Designing a minibinder for a DUF1499 protein

The target was a DUF1499 domain-containing protein from Alteromonadales, or possibly one domain of it.

Target sequence: MTVKREIAESFEIPVQEISGYIKTILSEKKRFYSYTQITQITEDCFDTVIKPIGWPLILSTKMTITFYKNEELTEVLVRTTSKKMVFHDLFNMYNGYINNFLGRLRSYS

Its site combined a helix carrying Met93, Gly96, Tyr97, Asn100, Gly103, Arg104 and Arg106, strand residues Tyr33 and Pro52, and loops bearing Phe32, Trp55 and Phe91.

The starting binder had 76 residues: GYIADFSREYNRLSRRLRREGVSVREARRAYAAFRRKMHRFAERNIKSKKDRKSLKLFADFLSEFGVENYIYGPNQ

Here is the predicted structure of the unmutated complex.
Amino acid sequence: MTVKREIAESFEIPVQEISGYIKTILSEKKRFYSYTQITQITEDCFDTVIKPIGWPLILSTKMTITFYKNEELTEVLVRTTSKKMVFHDLFNMYNGYINNFLGRLRSYS
Amino acid sequence: GYIADFSREYNRLSRRLRREGVSVREARRAYAAFRRKMHRFAERNIKSKKDRKSLKLFADFLSEFGVENYIYGPNQ
Repeated sequence: MTVKREIAESFEIPVQEISGYIKTILSEKKRFYSYTQITQITEDCFDTVIKPIGWPLILSTKMTITFYKNEELTEVLVRTTSKKMVFHDLFNMYNGYINNFLGRLRSYS
Repeated sequence: GYIADFSREYNRLSRRLRREGVSVREARRAYAAFRRKMHRFAERNIKSKKDRKSLKLFADFLSEFGVENYIYGPNQ
């Protein structure tokens, strides 16, 4: 069984600009986790693996970011998915990763 | 087990800090106190040196992650 979380948020960021901001966020170095295996699957979809640095009990999380224009706004959907063998969202980390990403994206608004 | 207990405590702390609307500085102090509680637990109760180190590192991660989510999370 896997844990899956998703959150959608609307931004006043033009759809043609948001891809660059997402790339910038995913390129930031962090002390305790990193975005790895960054792939732009389509023009409007990024995929990555969040890997904790220095934590041997592997809490790697898949994260997918999808966006599209909706009227005057850009809709962004972020999904996190656990690796196999995880039955609980301990410490609310899957939503935590999403909220951290969305909060950083919000700074470009 | 103790991980589930810490998870519940961590989540209660996070909800309380948001509800009270404390400063980022106060939130850092609260998460640091939680980290120290986990460090003390590891020293007193985890016999394997490797597992003690792993739990202490995880506590360090949770503290920073909690502060990060306080700054960037919902209700900001």

Its first helix lay against the target's Phe91 loop, and its third ran past Phe32 and along the target's helix. All structures and outcomes were computed, not measured. Each variant changed a few binder residues in the template, the best design up to that point.

When p.Ile3Phe, p.Phe61Ile and p.Phe65Leu were modeled, the complex was greatly destabilized. In the first helix, Phe3 added a contact with the target's Leu57. In the third, Ile61 kept the target's Phe32 but lost Met93, while Leu65 kept Met93 but lost Tyr33, Gly96 and Tyr97. The smaller side chains probably could not cover what the rings had.

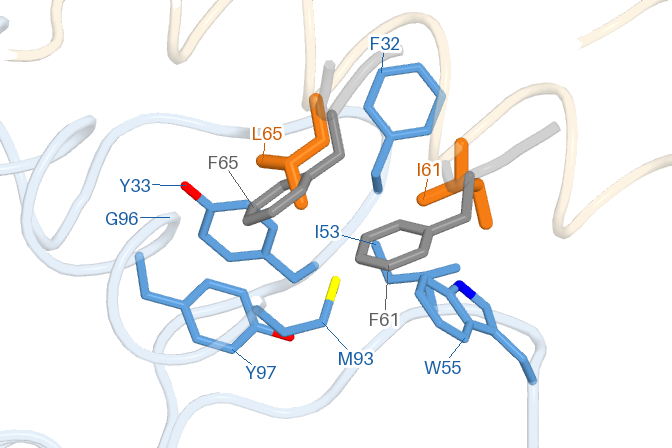
The changes p.Phe61Ile and p.Phe65Leu near the target's Phe32, Tyr33 and Met93, with old side chains gray, new ones orange and target residues blue. In every panel, a dashed line is a polar contact in that particular model; the text goes by what most predictions agree on, which may be fewer bonds.

Together, p.Ile3Leu and p.Ser14Lys were a predicted gain for binding. Leu3 met the target's Phe87 where isoleucine had met Phe91, and Lys14 brushed Phe91 and Asn92, where serine had made no lasting contact. Either first-helix change could have helped, and both entered the template.

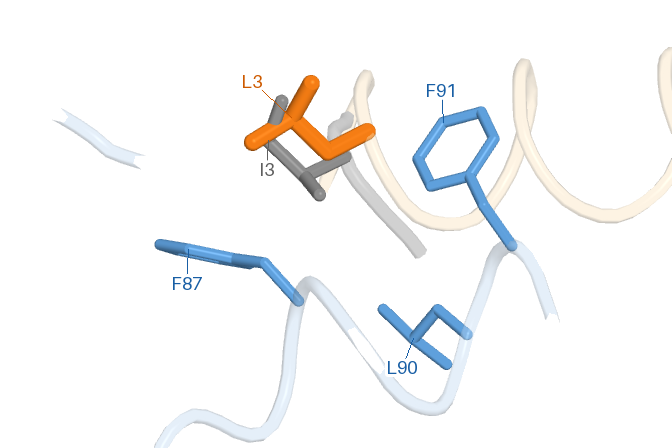
The change p.Ile3Leu beside the target's Phe87, Leu90 and Phe91.

Compared with the template, p.Leu57Ile, p.Asp60Asn and p.Phe61Gln were predicted to reduce affinity. Binder position 57 stayed peripheral, and Asn60 let go of the target's Phe32. Gln61 kept Phe32, reached Trp55 and hydrogen-bonded to the Ile53 backbone, but lost the target's Ile58 and Met93. A polar amide may have been poor compensation for that hydrophobic packing.

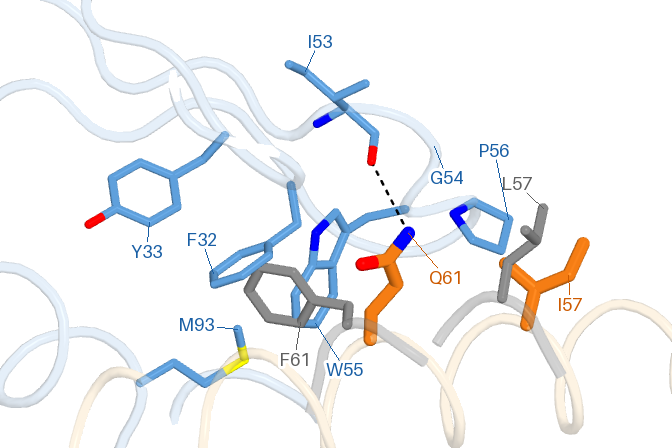
The changes p.Phe61Gln and p.Leu57Ile near the target's Phe32, Gly54 and Trp55.

With p.Phe58His, p.Phe61Ser and p.Glu68Thr, the binder appeared in the model to bind far less tightly. It could not be placed reliably, so the new contacts were unknown. The two rings had covered hydrophobic target residues, including Phe32, Trp55 and Phe91, while Glu68 had formed salt bridges with the target's Lys30 and Arg104. Losing packing and charge at once was probably too much.

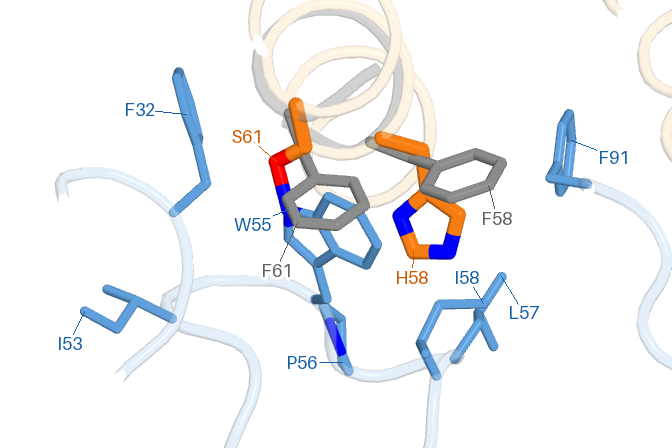
The changes p.Phe58His and p.Phe61Ser near the target's Phe32, Trp55 and Phe91.

When p.Leu57Gly, p.Leu62Lys and p.Phe65Met were modeled, the complex was severely destabilized, and its arrangement was uncertain. Glycine tends to weaken a helix, lysine put a charge where leucine had met the target's Phe91, and methionine lacked the flat ring that had rested on the target's helix. Any of these could have contributed.

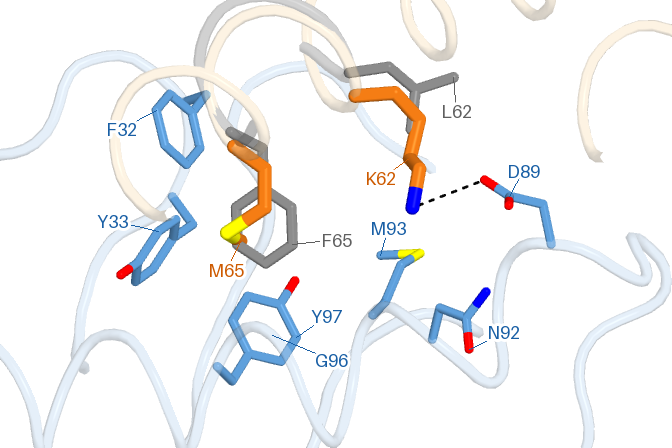
The changes p.Phe65Met and p.Leu62Lys near the target's Tyr33, Met93 and Tyr97.

The pair p.Ser7Leu and p.Phe65Leu was a large predicted loss for binding, again without a dependable placement. The binder's small Ser7 had sat against the target's Leu90 and Phe91, where leucine may have been too bulky. The ring at binder position 65 was also gone, as in earlier failed variants.

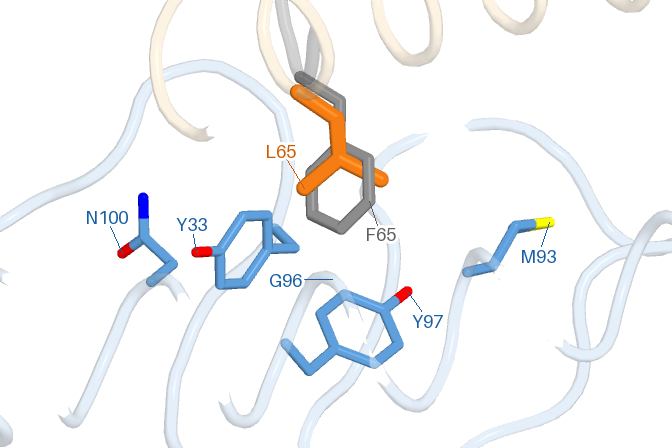
The change p.Phe65Leu among the target's Tyr33, Met93, Gly96 and Tyr97.

Relative to the template, p.Phe58Ser, p.Phe61Ile and p.Tyr72Glu were predicted to reduce affinity sharply. Ser58 gave up the target's Trp55, Ile58 and Phe91, and Ile61 reached Trp55 but lost the target's Ile58 and Met93. Near the end of the third helix, Glu72 lost the target's Gly103 and made a backbone hydrogen bond to Arg106. It touched Arg104 without forming the salt bridge its charge might have suggested.

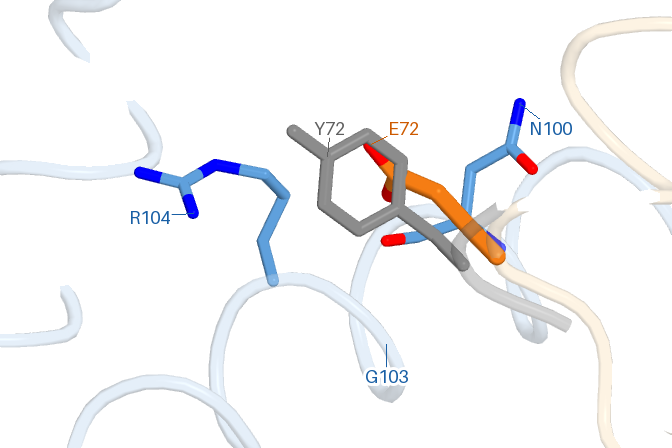
The change p.Tyr72Glu beside the target's Asn100, Gly103 and Arg104.

With p.Phe61Pro and p.Tyr72Lys, the modeled binder appeared to bind much less tightly, and it shifted on the target. Pro61 retained only the target's Phe32 and probably strained the third helix, since proline cannot donate a backbone hydrogen bond. Lys72 lost the target's Gly103 and Arg104, perhaps repelled by the nearby arginines.

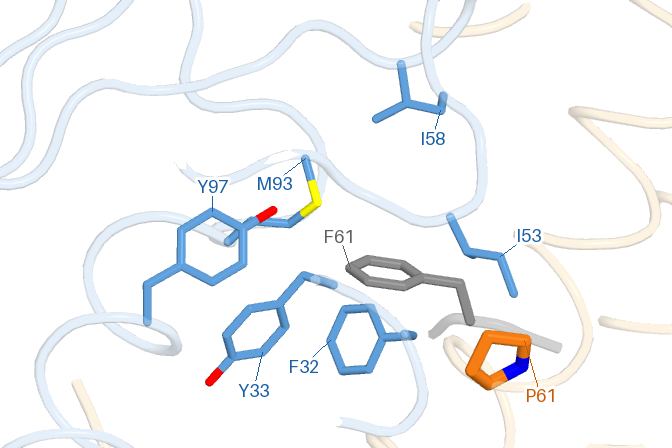
The change p.Phe61Pro near the target's Phe32, Ile58 and Met93.

When p.Ala4Leu, p.Lys50Arg and p.Phe58Ala were modeled, the complex was stabilized. Leu4 lay against the target's His88, whereas alanine had only grazed Leu90, and binder position 50 stayed off the interface. Ala58 kept the target's Ile58 but released Trp55 and Phe91. The binder's Ser7 and Lys14 gained hydrogen bonds to the target's Phe91 backbone, so removing the ring may have let the binder settle differently. All three changes entered the template, showing that Phe58 was dispensable here.

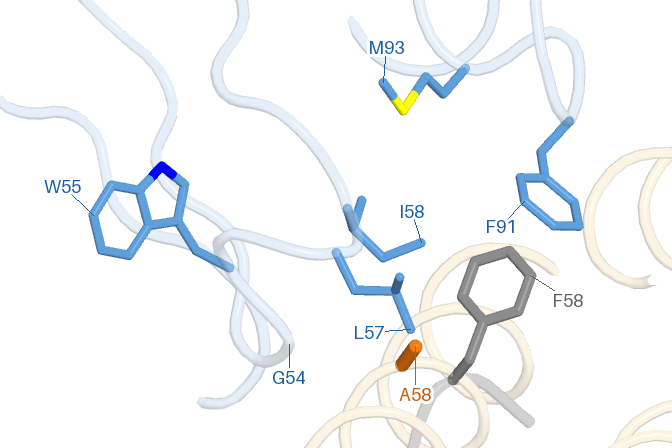
The change p.Phe58Ala near the target's Trp55, Ile58 and Phe91.

The combination of p.Tyr10His, p.Phe61Ala and p.Leu62Phe was a major predicted loss for binding. His10 and Phe62 both kept the target's Phe91, and Phe62 added Trp55. In this template, however, Phe61 had touched the target's Phe32, Tyr33, Pro52, Ile53, Ile58 and Tyr97, while alanine met only Phe32 and Trp55. A ring one position along apparently could not fill the vacancy.

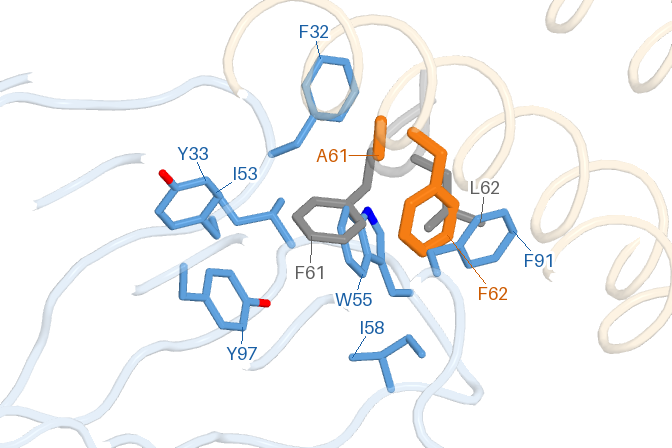
The changes p.Phe61Ala and p.Leu62Phe near the target's Phe32, Trp55 and Phe91.

Against the template, p.Leu4Met, p.Lys14Pro and p.Phe65Leu were predicted to lower affinity greatly. Met4 traded the target's His88 for Leu90. Pro14 lost the hydrogen bond to the target's Phe91 backbone and may have distorted the first helix. Leu65 again held only the target's Met93, and the binder's neighboring Glu68 lost its packing against Tyr33 and Asn100.

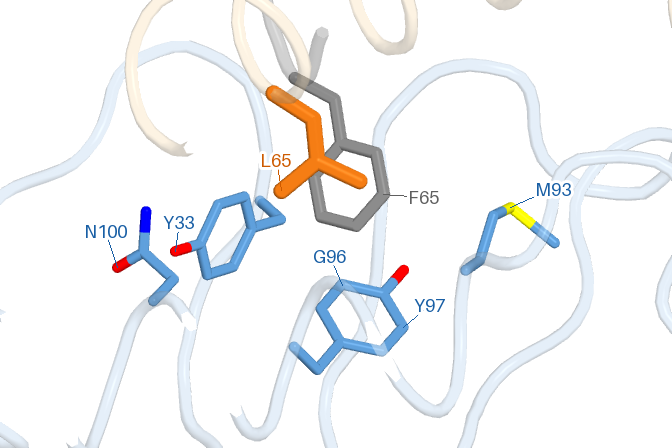
The change p.Phe65Leu near the target's Tyr33, Met93 and Asn100.

With p.Glu64Asn, p.Phe65Leu and p.Glu68Asp, the binder appeared to bind far less tightly in the prediction. Asn64 stayed on the target's Phe32. The shorter Asp68 kept a hydrogen bond to the target's Asn100, lost Tyr33 and switched its salt bridge from Lys30 to Arg104. Leu65 touched only the target's Phe32, and its withdrawal from the target's helix was a plausible cause.

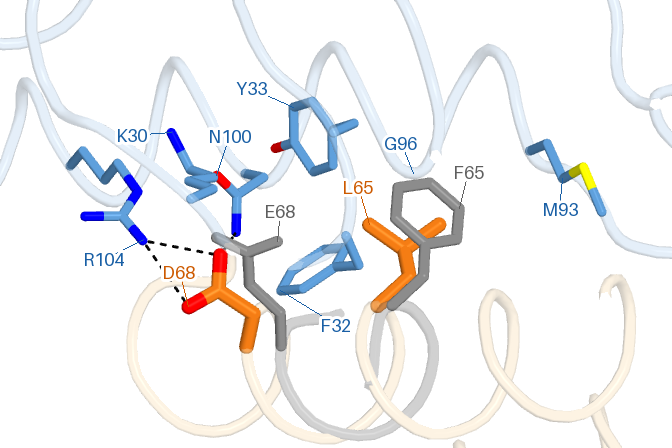
The changes p.Glu68Asp and p.Phe65Leu near the target's Lys30, Phe32, Asn100 and Arg104.

When p.Tyr2Pro, p.Phe41Tyr and p.Tyr72Leu were modeled, the complex was stabilized. Binder position 2 and second-helix position 41 had no sustained target contact before or after. Leu72 kept the target's Gly103 and exchanged packing against Arg104 for a backbone hydrogen bond to Arg106, while the binder's Phe65 and Asn69 gained contact with Asn100. Leucine may have fitted more closely over the glycine, though the other changes could have acted indirectly. All three joined the template.

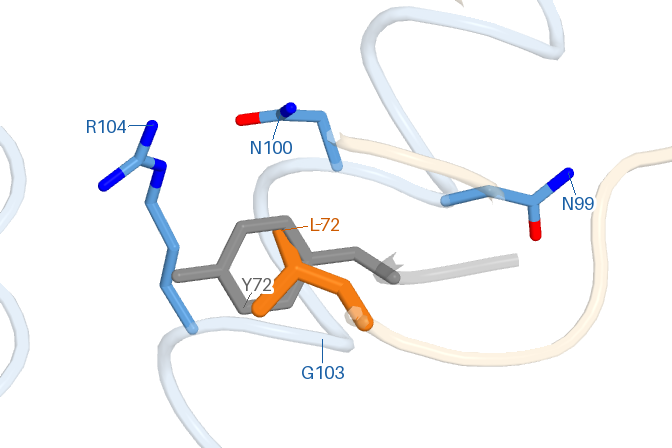
The change p.Tyr72Leu beside the target's Asn100, Gly103 and Arg104.

The set p.Ser54Thr, p.Leu62Ile and p.Phe65Ser was a large predicted loss for binding. In the third helix, Thr54 made firmer contact with the target's Pro56, and Ile62 retained Phe91. Ser65, however, reached none of the target residues the ring had covered, making it the likeliest culprit.

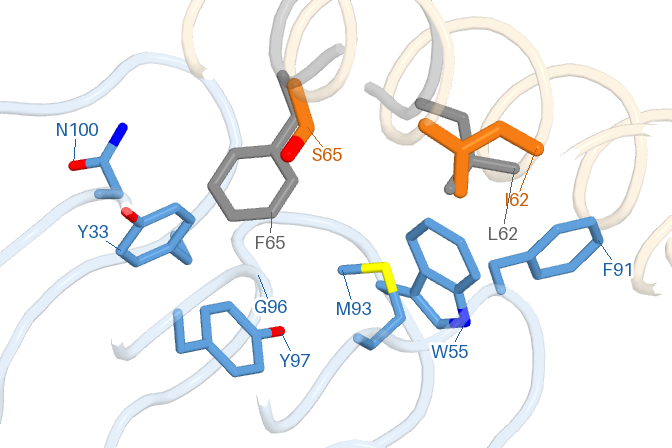
The changes p.Phe65Ser and p.Leu62Ile near the target's Phe91, Met93 and Tyr97.

Compared with the template, p.Leu4Tyr, p.Ser54Thr and p.Leu72Asn were predicted to reduce affinity. Tyr4 added a hydrogen bond to the target's His88 and contact with Leu90, while Thr54 only skimmed the Trp55 loop. Asn72 kept leucine's contacts and added the target's Asn100. Yet the binder's Phe6 left the target's Phe91, and Ser7 and Lys14 lost their bonds to its backbone. The bulkier tyrosine may have nudged the first helix out of place.

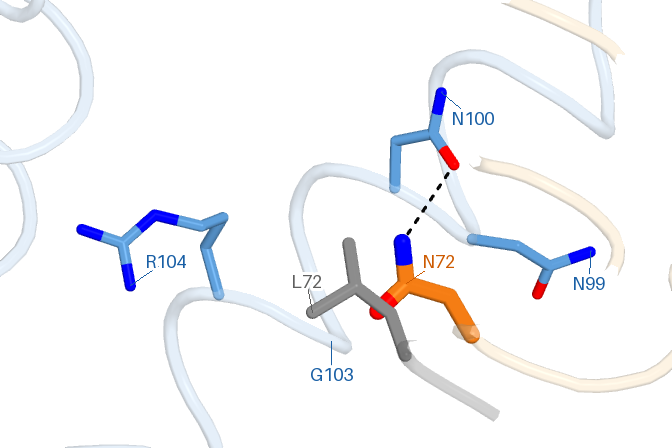
The change p.Leu72Asn beside the target's Asn100, Gly103 and Arg104.

With p.Asn11His, p.Lys14Arg and p.Pro74Tyr, the binder was expected to bind less tightly. His11 left the target's Phe91 for Asn92 and a hydrogen bond to the Leu90 backbone. Arg14 lost lysine's bond to the target's Phe91, and Tyr74, in the binder's tail, lost proline's faint contacts with Asn99 and Arg106. The binder's Ser7 also left Phe91, again suggesting a loosened grip on that loop.

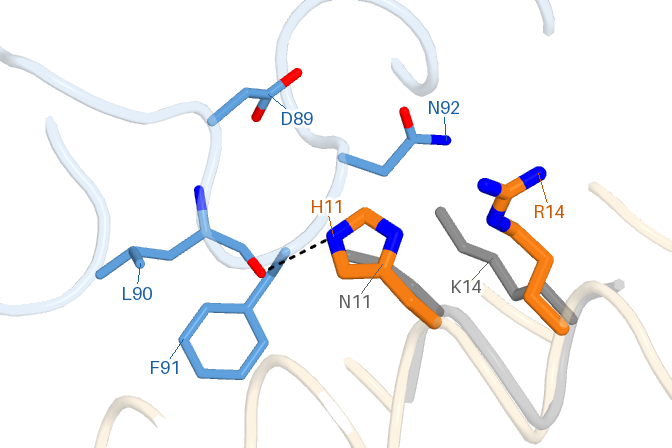
The changes p.Asn11His and p.Lys14Arg along the target's Leu90, Phe91 and Asn92.

When p.Lys14Ser and p.Leu57Phe were modeled, the complex was essentially unaffected. Ser14 lost the bond to the target's Phe91 backbone, while Phe57 settled against Phe32 and Ile53, where leucine had made only glancing contacts. The effects may have canceled, or both may have been small. The template was kept.

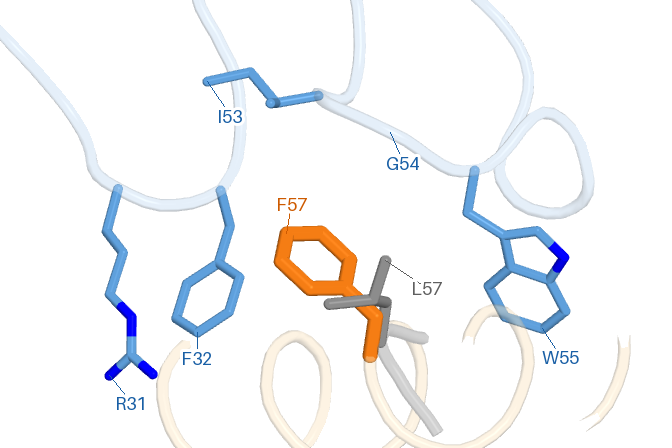
The change p.Leu57Phe near the target's Phe32, Ile53 and Gly54.

The best design carried p.Tyr2Pro, p.Ile3Leu, p.Ala4Leu, p.Ser14Lys, p.Phe41Tyr, p.Lys50Arg, p.Phe58Ala and p.Tyr72Leu. It was predicted to bind far better than the starting binder, with a confidently modeled interface.

Final sequence: GPLLDFSREYNRLKRRLRREGVSVREARRAYAAFRRKMHRYAERNIKSKRDRKSLKLAADFLSEFGVENYILGPNQ

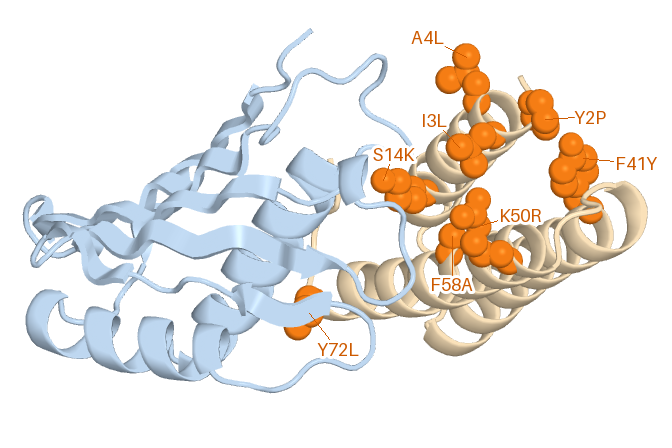
The final complex, with the target pale blue, the binder pale orange and side chains that differ from the start as orange spheres.

Above all, the predictions favored phenylalanine at binder positions 61 and 65. The first covered the target's Phe32, Tyr33, Pro52, Met93 and Tyr97, and the second spanned Tyr33, Met93, Gly96, Tyr97 and Asn100. Every variant that replaced either ring fared worse, even with another hydrophobic residue, although neither was ever changed alone.

They also favored enclosing the target's Phe91 with the binder's hydrophobic Leu3, Phe6, Tyr10 and Leu62, alongside polar Ser7, Asn11 and Lys14, with Leu4 on the target's His88 and room for alanine at binder position 58. Along the target's helix, the preferred design offered acidic Glu68 to Arg104, polar Asn69 to Asn100 and nonpolar Leu72 to Gly103. With less certainty, the predictions argued against proline within the contact helices, extra bulk at binder position 7, charge at 62 or 72, and new contacts gained at the expense of the hold on the target's Phe91.